The binder covers a surface of a bacterial DUF4160 domain-containing protein made up mainly of the N-terminus, a loop rich in charged residues, and the end of a helix near the C-terminus.

Target sequence: MPTLFRAGPYRFFCYAGDRDEPPHVHVERDDNEIKFWLKPIRLQKNKGFNTIEINRIQKLVEENQRQLLEAWNDFFDIGDT

Starting antibody Fv: VH: EVQLVQSGPELKKPGASVKVSCKASGYNARIGLLNWVRQAPGQGLEWMGWIYSKTGEITYADDFKGRFVFSLDTSVSTAYLQISSLKAEDTAVYYCERLTRDDNWGQGTLVTVSS VL: DIQVTQSPSSLSASVGDRVTITCITSTDIYGRLNWYQQKPGKVPKLLISGASTLRPGVPSRFSGSGSGTDFTLTISSLQPEDVATYYCLQLGDKLFTFGQGTKVEIK

Modelled complex:
């Protein structure tokens, strides 16, 4: 599961096995992991993060949405031609 | 469509090194996320690890940490697998597989290690 | 590491038979499982991704199912061209794992 980028203590990544899902991002810190859809941005699943961190991570996802969508499309080789 | 073309077969002695290439060719070709997969004669598929061409990030399977090194030359859209200190048990076909929305496999590279 | 147990290791069936191959993982992989076909002397080919998504050009007699830890590849009516070894690949972690393979033959 390659890293897309890092922000503070958070690692943003995707699973190679998710190729057929709608665009999303996974975010981890320590043993905690959270999943957000990117179109539109919506929390899908949280493992271990508290409400303060969920809100902080959601804000980071919102601020970086375009970069994250570009990374998803690059990772799975999804292009416009 | 993107095609993965691997370097030709290699015959090596124990203790030597080999470097297998995997070139992505075709319209808008790029490596992307690339698996290396080993298949010893008569055996099943073994996942060796992946390399992500955009960042250079690498993950090796535990059995392939050490003598096996992945690398990239993005200027020619080519990934490499280098195996050092070759052993007889390294005799296998080595595949590259591009993990994208469309699956692409190289044709395989036979590496034979014999005294 | 996530362990994968693929069964059976081999099977022999008649043309037209329903064939079932299973992969069981040591932990939930959330459907992150691929099925591959490798015909004798050929490179592997992806048949199914995400446990159940049939790849373009793959005959509709192939299907995948399962969730959690239990996954199945089904060939609804075995054809002579389906003679191959089949592998699952779990992609639920940073370390991937192939199943041991299932050799399918015609009686």
């Amino acid at each position: 599961m390659p890293t897309l980028f890092r922000a503070g203590p958070y690692r943003f990544f995707c699973y190679a096995g998710d190729r057929d899902e709608p665009p999303h991002v996974h975010v981890e810190r320590d043993d905690n992991e959270i999943k957000f859809w990117l179109k539109p941005i919506r929390l899908q699943k949280n493992k271990g993060f508290n409400t303060i961190e969920i809100n902080r991570i959601q804000k980071l996802v919102e601020e970086n949405q375009r970069q994250l969508l570009e990374a998803w499309n690059d990772f799975f080789d999804i292009g416009d031609t | 469509e993107v095609q993965l073309v691997q370097s030709g077969p290699e015959l090596k002695k124990p203790g030597a090194s080999v470097k297998v290439s995997c070139k992505a060719s075709g319209y808008n070709a790029r490596i992307g996320l690339l698996n290396w997969v080993r298949q010893a004669p008569g055996q099943g598929l073994e996942w060796m690890g992946w390399i992500y061409s955009k960042t250079g990030e690498i993950t090796y399977a535990d059995d392939f940490k050490g003598r096996f090194v992945f690398s990239l030359d993005t200027s020619v859209s080519t990934a490499y697998l280098q195996i050092s200190s070759l052993k007889a048990e390294d005799t296998a076909v080595y595949y590259c597989e591009r993990l994208t929305r469309d699956d692409n496999w190289g044709q395989g590279t036979l590496v034979t290690v014999s005294s | 590491d996530i362990q994968v147990t693929q069964s059976p290791s081999s099977l022999s069936a008649s043309v037209g038979d329903r064939v079932t191959i299973t992969c069981i993982t040591s932990t939930d992989i959330y459907g992150r499982l691929n099925w591959y076909q490798q015909k004798p002397g050929k490179v592997p080919k992806l048949l199914i991704s995400g446990a159940s998504t049939l790849r373009p050009g793959v005959p509709s007699r192939f299907s995948g199912s399962g969730s959690g830890t239990d996954f199945t590849l089904t060939i609804s009516s075995l054809q002579p061209e389906d003679v191959a070894t089949y592998y699952c690949l779990q992609l639920g972690d940073k370390l991937f794992t192939f199943g041991q393979g299932t050799k399918v033959e015609i009686k």

The heavy chain meets the target's Met1 to Thr3 and the helix end around Asp74 to Asp77, while the light chain covers the loop from Tyr15 to Asp20. Binder residues are marked heavy or light, and unmarked residues belong to the target. Numbering is sequential along each chain rather than by an antibody scheme. All structures and binding outcomes come from a computational model, not from measurement.

## Heavy 33 and 52

Q: What does heavy Leu33Arg/Tyr52Arg do to the starting design?

A: Predicted binding is greatly reduced. Both original residues lie against Phe75, and heavy Tyr52 also touches Pro2 and hydrogen-bonds to Asp74. The variant cannot be placed reliably, perhaps because two positive charges suit this nonpolar patch poorly.

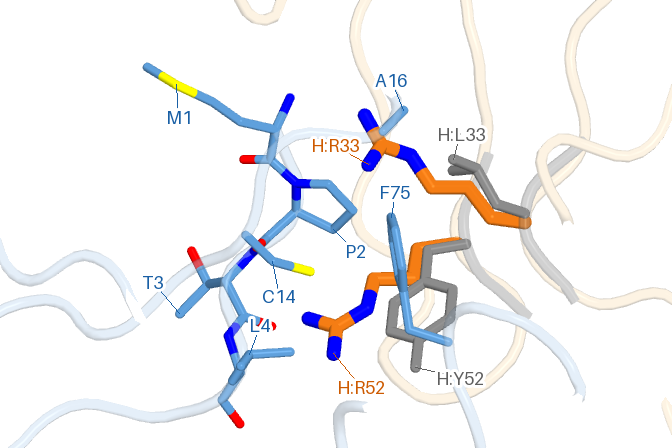
Heavy Leu33Arg/Tyr52Arg is overlaid on the earlier pose near Pro2 and Phe75, with old side chains gray, new ones orange and target residues blue. Each close-up shows one of several predicted models, with close polar atoms joined by dashes; the discussion ignores those that don't recur across predictions.

## Heavy 30

Q: How does heavy Arg30Tyr fare?

A: Computed binding goes up, and this variant becomes the current lead. The arginine forms salt bridges with Asp74 and Asp77; tyrosine rests against both and hydrogen-bonds to the Asp74 backbone. That fit apparently outweighs charge pairing, even though heavy Tyr52 and Lys54 lose contacts with Asp74.

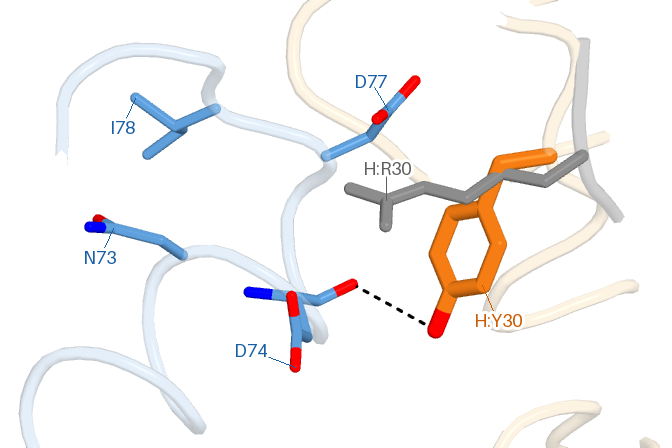
Heavy Arg30Tyr is shown beside Asp74 and Asp77.

## Light 32 and 91

Q: What follows from light Arg32Met/Leu91Met?

A: Computed binding drops steeply. In the current lead, light Arg32 lies along Tyr15, Gly17 and Asp18, pairing with the aspartate's charge, and light Leu91 touches Gly17. Methionine cannot make that salt bridge, but the variant's pose is too uncertain to interpret.

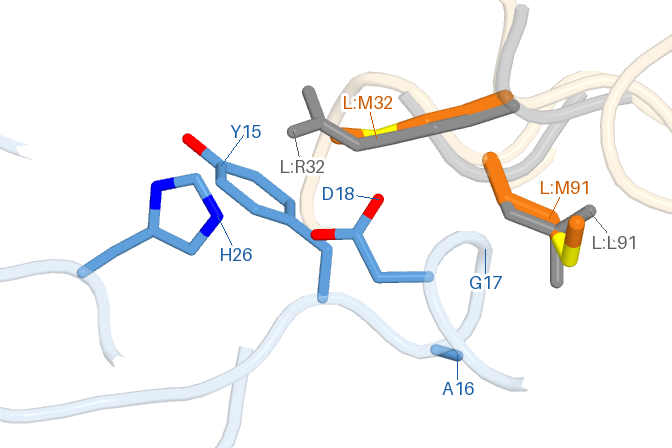
Light Arg32Met/Leu91Met appears with Tyr15, Gly17 and Asp18.

## Heavy 52 and 100

Q: What about heavy Tyr52Asn/Thr100Asp?

A: Predicted binding is much reduced. Asparagine largely gives up the ring's contacts with Pro2 and Phe75. Heavy Asp100 gains a salt bridge to Arg19 but puts negative charge near Asp77, where threonine had packed. Either change could be responsible.

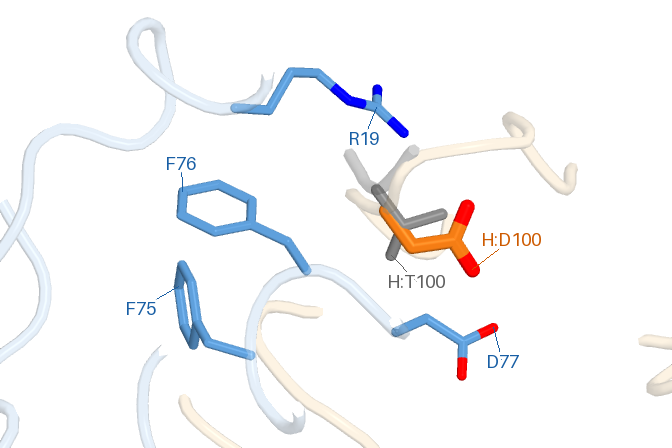
Heavy Thr100Asp is drawn with Arg19 and Asp77.

## Heavy 52 and light 91

Q: Does heavy Tyr52Trp with light Leu91Ile make a difference?

A: Computed binding goes down. Tryptophan still meets Pro2 and Phe75, and isoleucine still meets Gly17. Heavy Thr100 loses contact with Phe76, but the contacts offer no clear explanation.

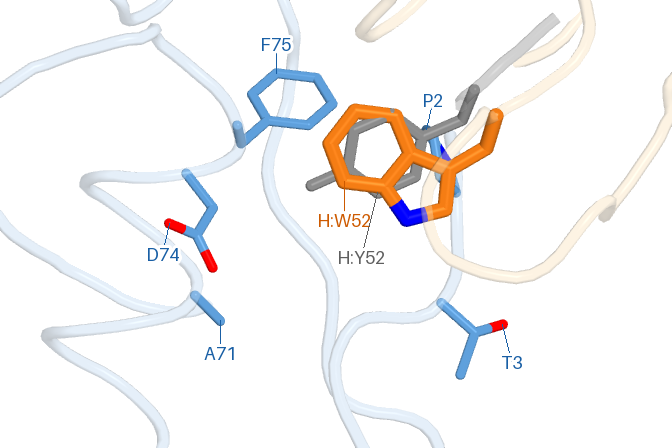
Heavy Tyr52Trp is shown near Pro2 and Phe75.

## Heavy 99 and 101

Q: What happens with heavy Leu99Ile/Arg101Phe?

A: Predicted binding is essentially unchanged, so the current lead stays. Heavy 99 only grazes the target either way. Heavy 101 exchanges a hydrogen bond with Phe76 for one with Arg19, both through its backbone, suggesting that its side chain matters little.

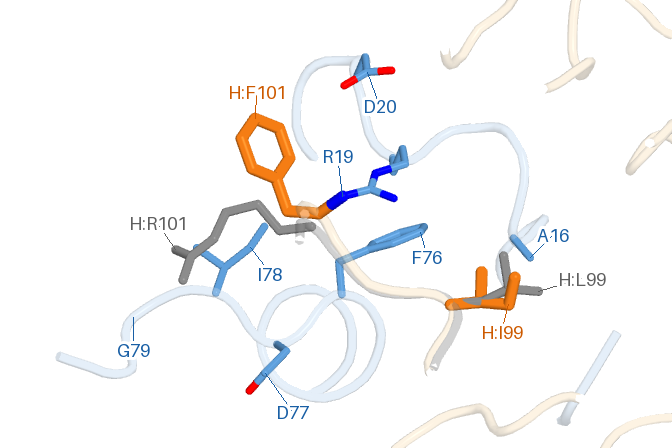
Heavy Leu99Ile/Arg101Phe appears with Ala16, Arg19 and Phe76.

## Heavy 102

Q: And heavy Asp102Leu?

A: Computed binding stays about level, and the change is not kept. Leucine settles against Arg19, which aspartate hardly reaches, while heavy Arg101 loses its backbone bond to Phe76. The two effects may cancel.

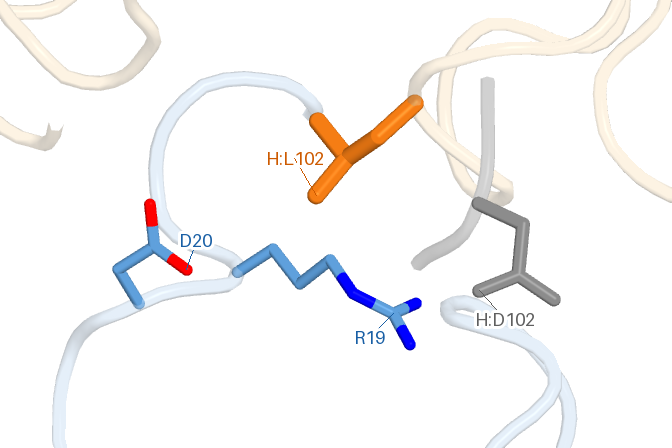
Heavy Asp102Leu is shown near Arg19 and Asp20, with the old binder overlaid on the new pose.

## Light 32 and 55

Q: What is the effect of light Arg32Val/Arg55Lys?

A: Predicted binding falls sharply. The original arginines form salt bridges with Asp18 and Asp20 respectively, and the variant has no dependable pose. Lysine retains a charge whereas valine does not, making light 32 the likelier cause.

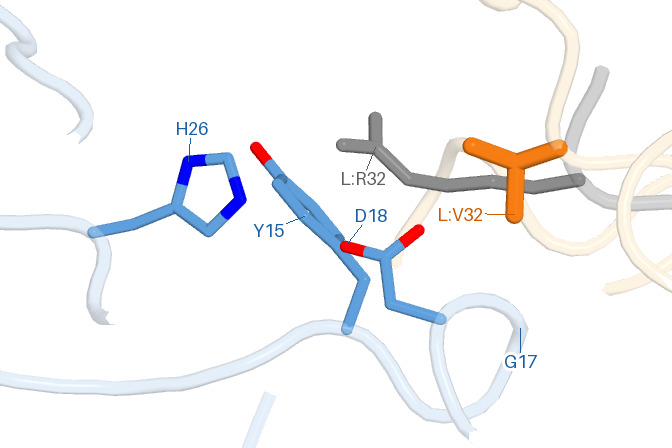
Light Arg32Val is drawn with Tyr15, Gly17 and Asp18.

## Light 32

Q: What does light Arg32Asn do on its own?

A: Computed binding goes far down, again without a trustworthy pose. This time the loss belongs to one position. Short, neutral asparagine probably cannot replace either arginine's reach across Tyr15 and Gly17 or its salt bridge to Asp18.

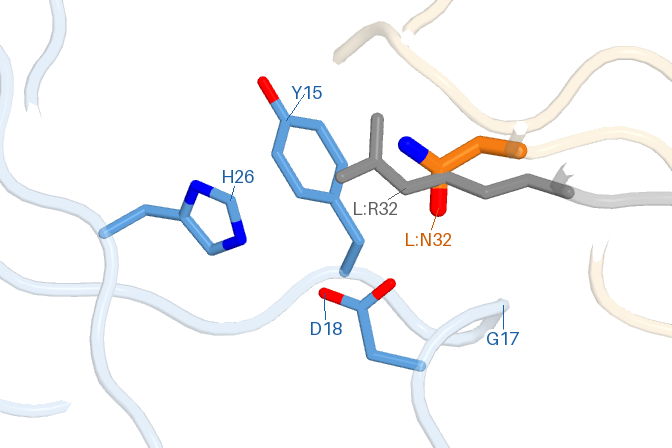
Light Arg32Asn appears beside Tyr15, Gly17 and Asp18.

## Heavy 52 and light 96

Q: How does heavy Tyr52Leu with light Phe96Tyr compare?

A: Predicted binding is reduced. Leucine holds Phe75 but loses Pro2, and light Tyr96 loses the phenylalanine's contact with Met1. A looser hold on the N-terminus may be the cause, though heavy Tyr30 also loses its bond to Asp74.

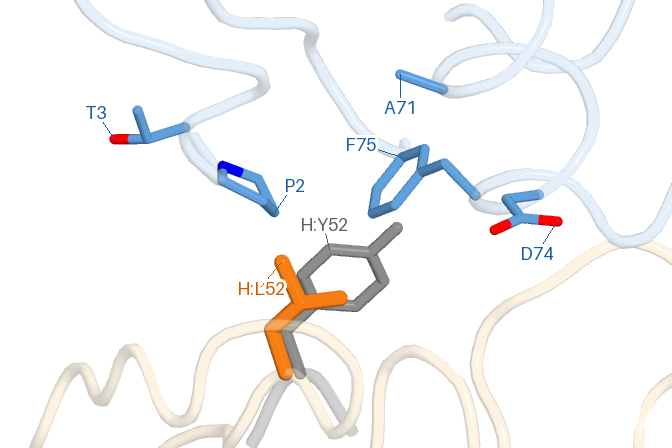
Heavy Tyr52Leu is shown with Pro2 and Phe75.

## Heavy 101 and light 49

Q: What comes of heavy Arg101His with light Ser49Thr?

A: Computed binding hardly moves, and neither change is kept. Histidine lacks the backbone bond to Phe76, while threonine preserves serine's hydrogen bond to Asp20 and adds contact with Arg19. Either small hydroxyl side chain seems to serve.

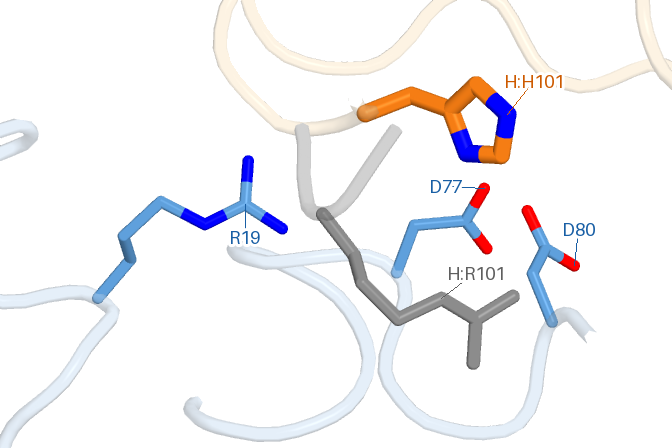
Heavy Arg101His is drawn near Arg19 and Asp77, with the old binder overlaid on the new pose.

## Heavy 103 and light 55

Q: What about heavy Asp103Asn with light Arg55Gln?

A: Predicted binding is improved, and both changes enter the current lead. Light Arg55 pairs with Asp20 but sits close to the positive Arg19. Glutamine gives up that salt bridge and hydrogen-bonds to Arg19, plausibly relieving repulsion. Heavy 103 only brushes Arg19 before and after, though its contribution cannot be separated.

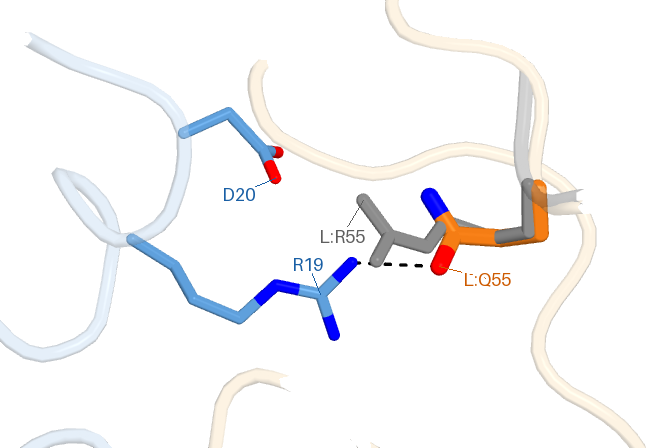
Light Arg55Gln appears with Arg19 and Asp20.

## Heavy 33 and light 91

Q: How does heavy Leu33Ile with light Leu91Ser fare?

A: Computed binding goes down markedly. Isoleucine keeps Phe75 and adds Pro2, while light 91 has little contact in either design. Heavy Tyr52 loses a hydrogen bond that it makes to the Pha75 backbone in the current lead, but the contacts do not fully explain so large a drop.

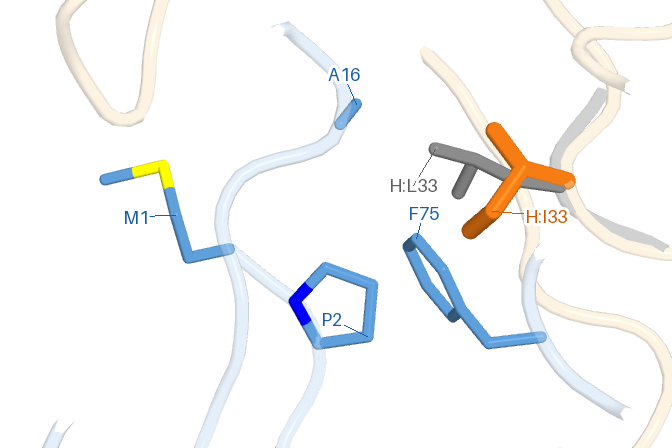
Heavy Leu33Ile is shown beside Pro2 and Phe75.

## Light 32 and 92

Q: What happens with light Arg32Tyr/Gly92Asp?

A: Predicted binding is reduced. Tyrosine covers the same loop residues as arginine but offers Asp18 a hydrogen bond in place of a salt bridge, so packing may only partly substitute for charge. Light 92 goes from grazing Tyr15 to having no consistent contact.

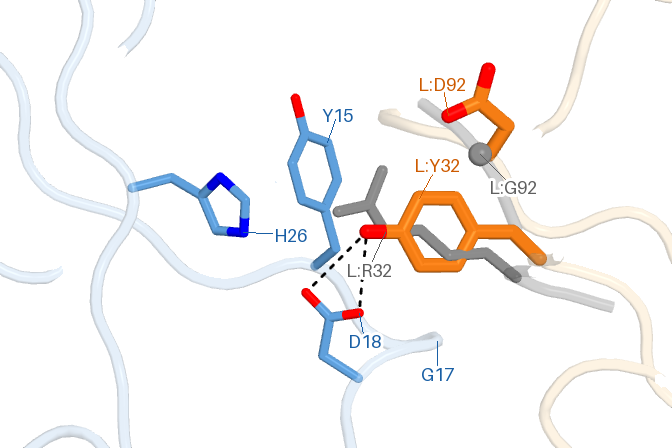
Light Arg32Tyr/Gly92Asp is drawn with Tyr15, Gly17 and Asp18.

## Heavy 55 and light 94

Q: What follows from heavy Thr55Asn with light Lys94Ser?

A: Computed binding goes up, making this variant the current lead. Both old side chains scarcely reach the target. Now asparagine hydrogen-bonds to the Thr3 backbone, and serine touches Met1 and bonds to its backbone. Either or both may help secure the N-terminus.

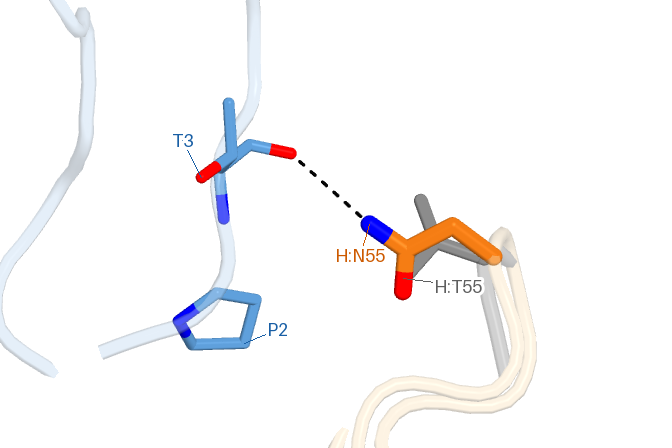
Heavy Thr55Asn appears next to Pro2 and Thr3.

## Heavy 30 and light 32

Q: What does heavy Tyr30Arg with light Arg32Asn do?

A: Predicted binding is greatly reduced. Heavy Arg30 regains a salt bridge to Asp74 but loses the backbone bond and the Asp77 contact. Light Asn32 retains only Gly17, losing Tyr15 and Asp18. The earlier single changes suggest that both contribute.

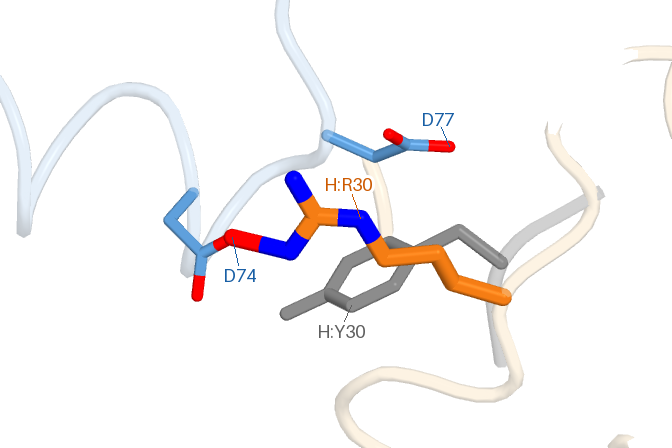
Heavy Tyr30Arg is shown with Asp74 and Asp77.

## Heavy 52 and 103

Q: How does heavy Tyr52Ser/Asn103Ser compare?

A: Computed binding drops a long way. Heavy Ser52 loses the ring's packing against Pro2 and Phe75 and its bond to the Phe75 backbone, and heavy Tyr30 loses contacts too. Heavy 103 remains peripheral, so the missing ring is the likelier cause.

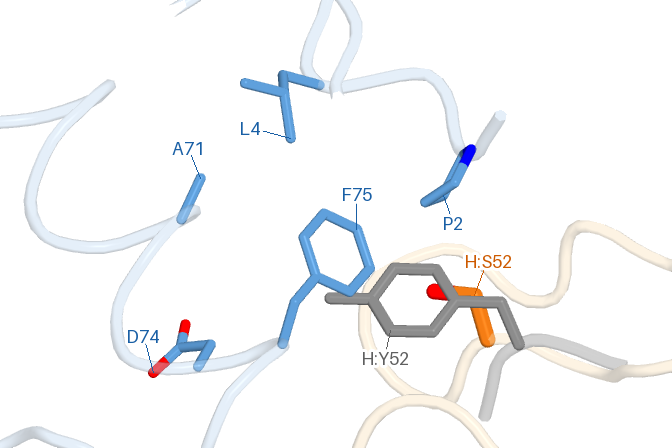
Heavy Tyr52Ser is drawn with Pro2, Asp74 and Phe75.

## What the target wants

The best design carries heavy Arg30Tyr/Thr55Asn/Asp103Asn and light Arg55Gln/Lys94Ser. Its predicted binding is much improved over the start, and its interface is modelled with confidence.

Final sequence: VH: EVQLVQSGPELKKPGASVKVSCKASGYNAYIGLLNWVRQAPGQGLEWMGWIYSKNGEITYADDFKGRFVFSLDTSVSTAYLQISSLKAEDTAVYYCERLTRDNNWGQGTLVTVSS VL: DIQVTQSPSSLSASVGDRVTITCITSTDIYGRLNWYQQKPGKVPKLLISGASTLQPGVPSRFSGSGSGTDFTLTISSLQPEDVATYYCLQLGDSLFTFGQGTKVEIK

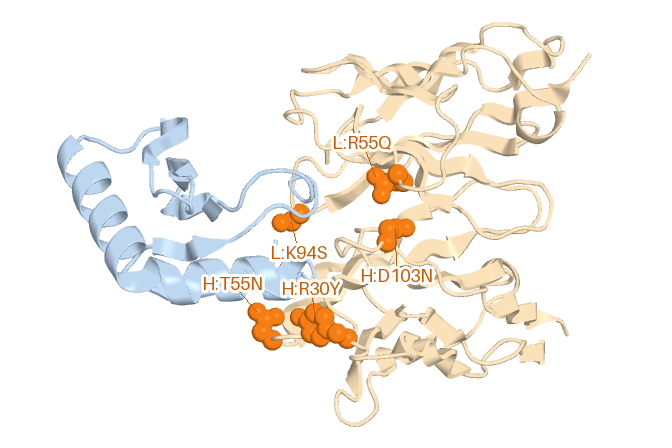
The final complex shows the target in pale blue and the binder in pale orange, with changed side chains as orange spheres.

At the helix end, the predictions favor tyrosine at heavy 30 against Asp74 and Asp77, leucine at heavy 33 against Phe75, and tyrosine at heavy 52 spanning Phe75 and Pro2. Every replacement of heavy 33 or 52 lowers computed binding, although each comes with a second change.

On the charged loop, they favor a long, positive arginine at light 32 for Asp18 and a neutral, polar glutamine at light 55 beside Arg19. At the N-terminus, they favor small polar side chains at heavy 55 and light 94 that bond to the target backbone. Heavy 99, 101 and 102 tolerate the changes tried.

The predictions argue against removing light Arg32, shrinking heavy Tyr52 or bringing charge onto the Pro2 and Phe75 patch. They also suggest avoiding salt bridges that leave a side chain next to a like charge.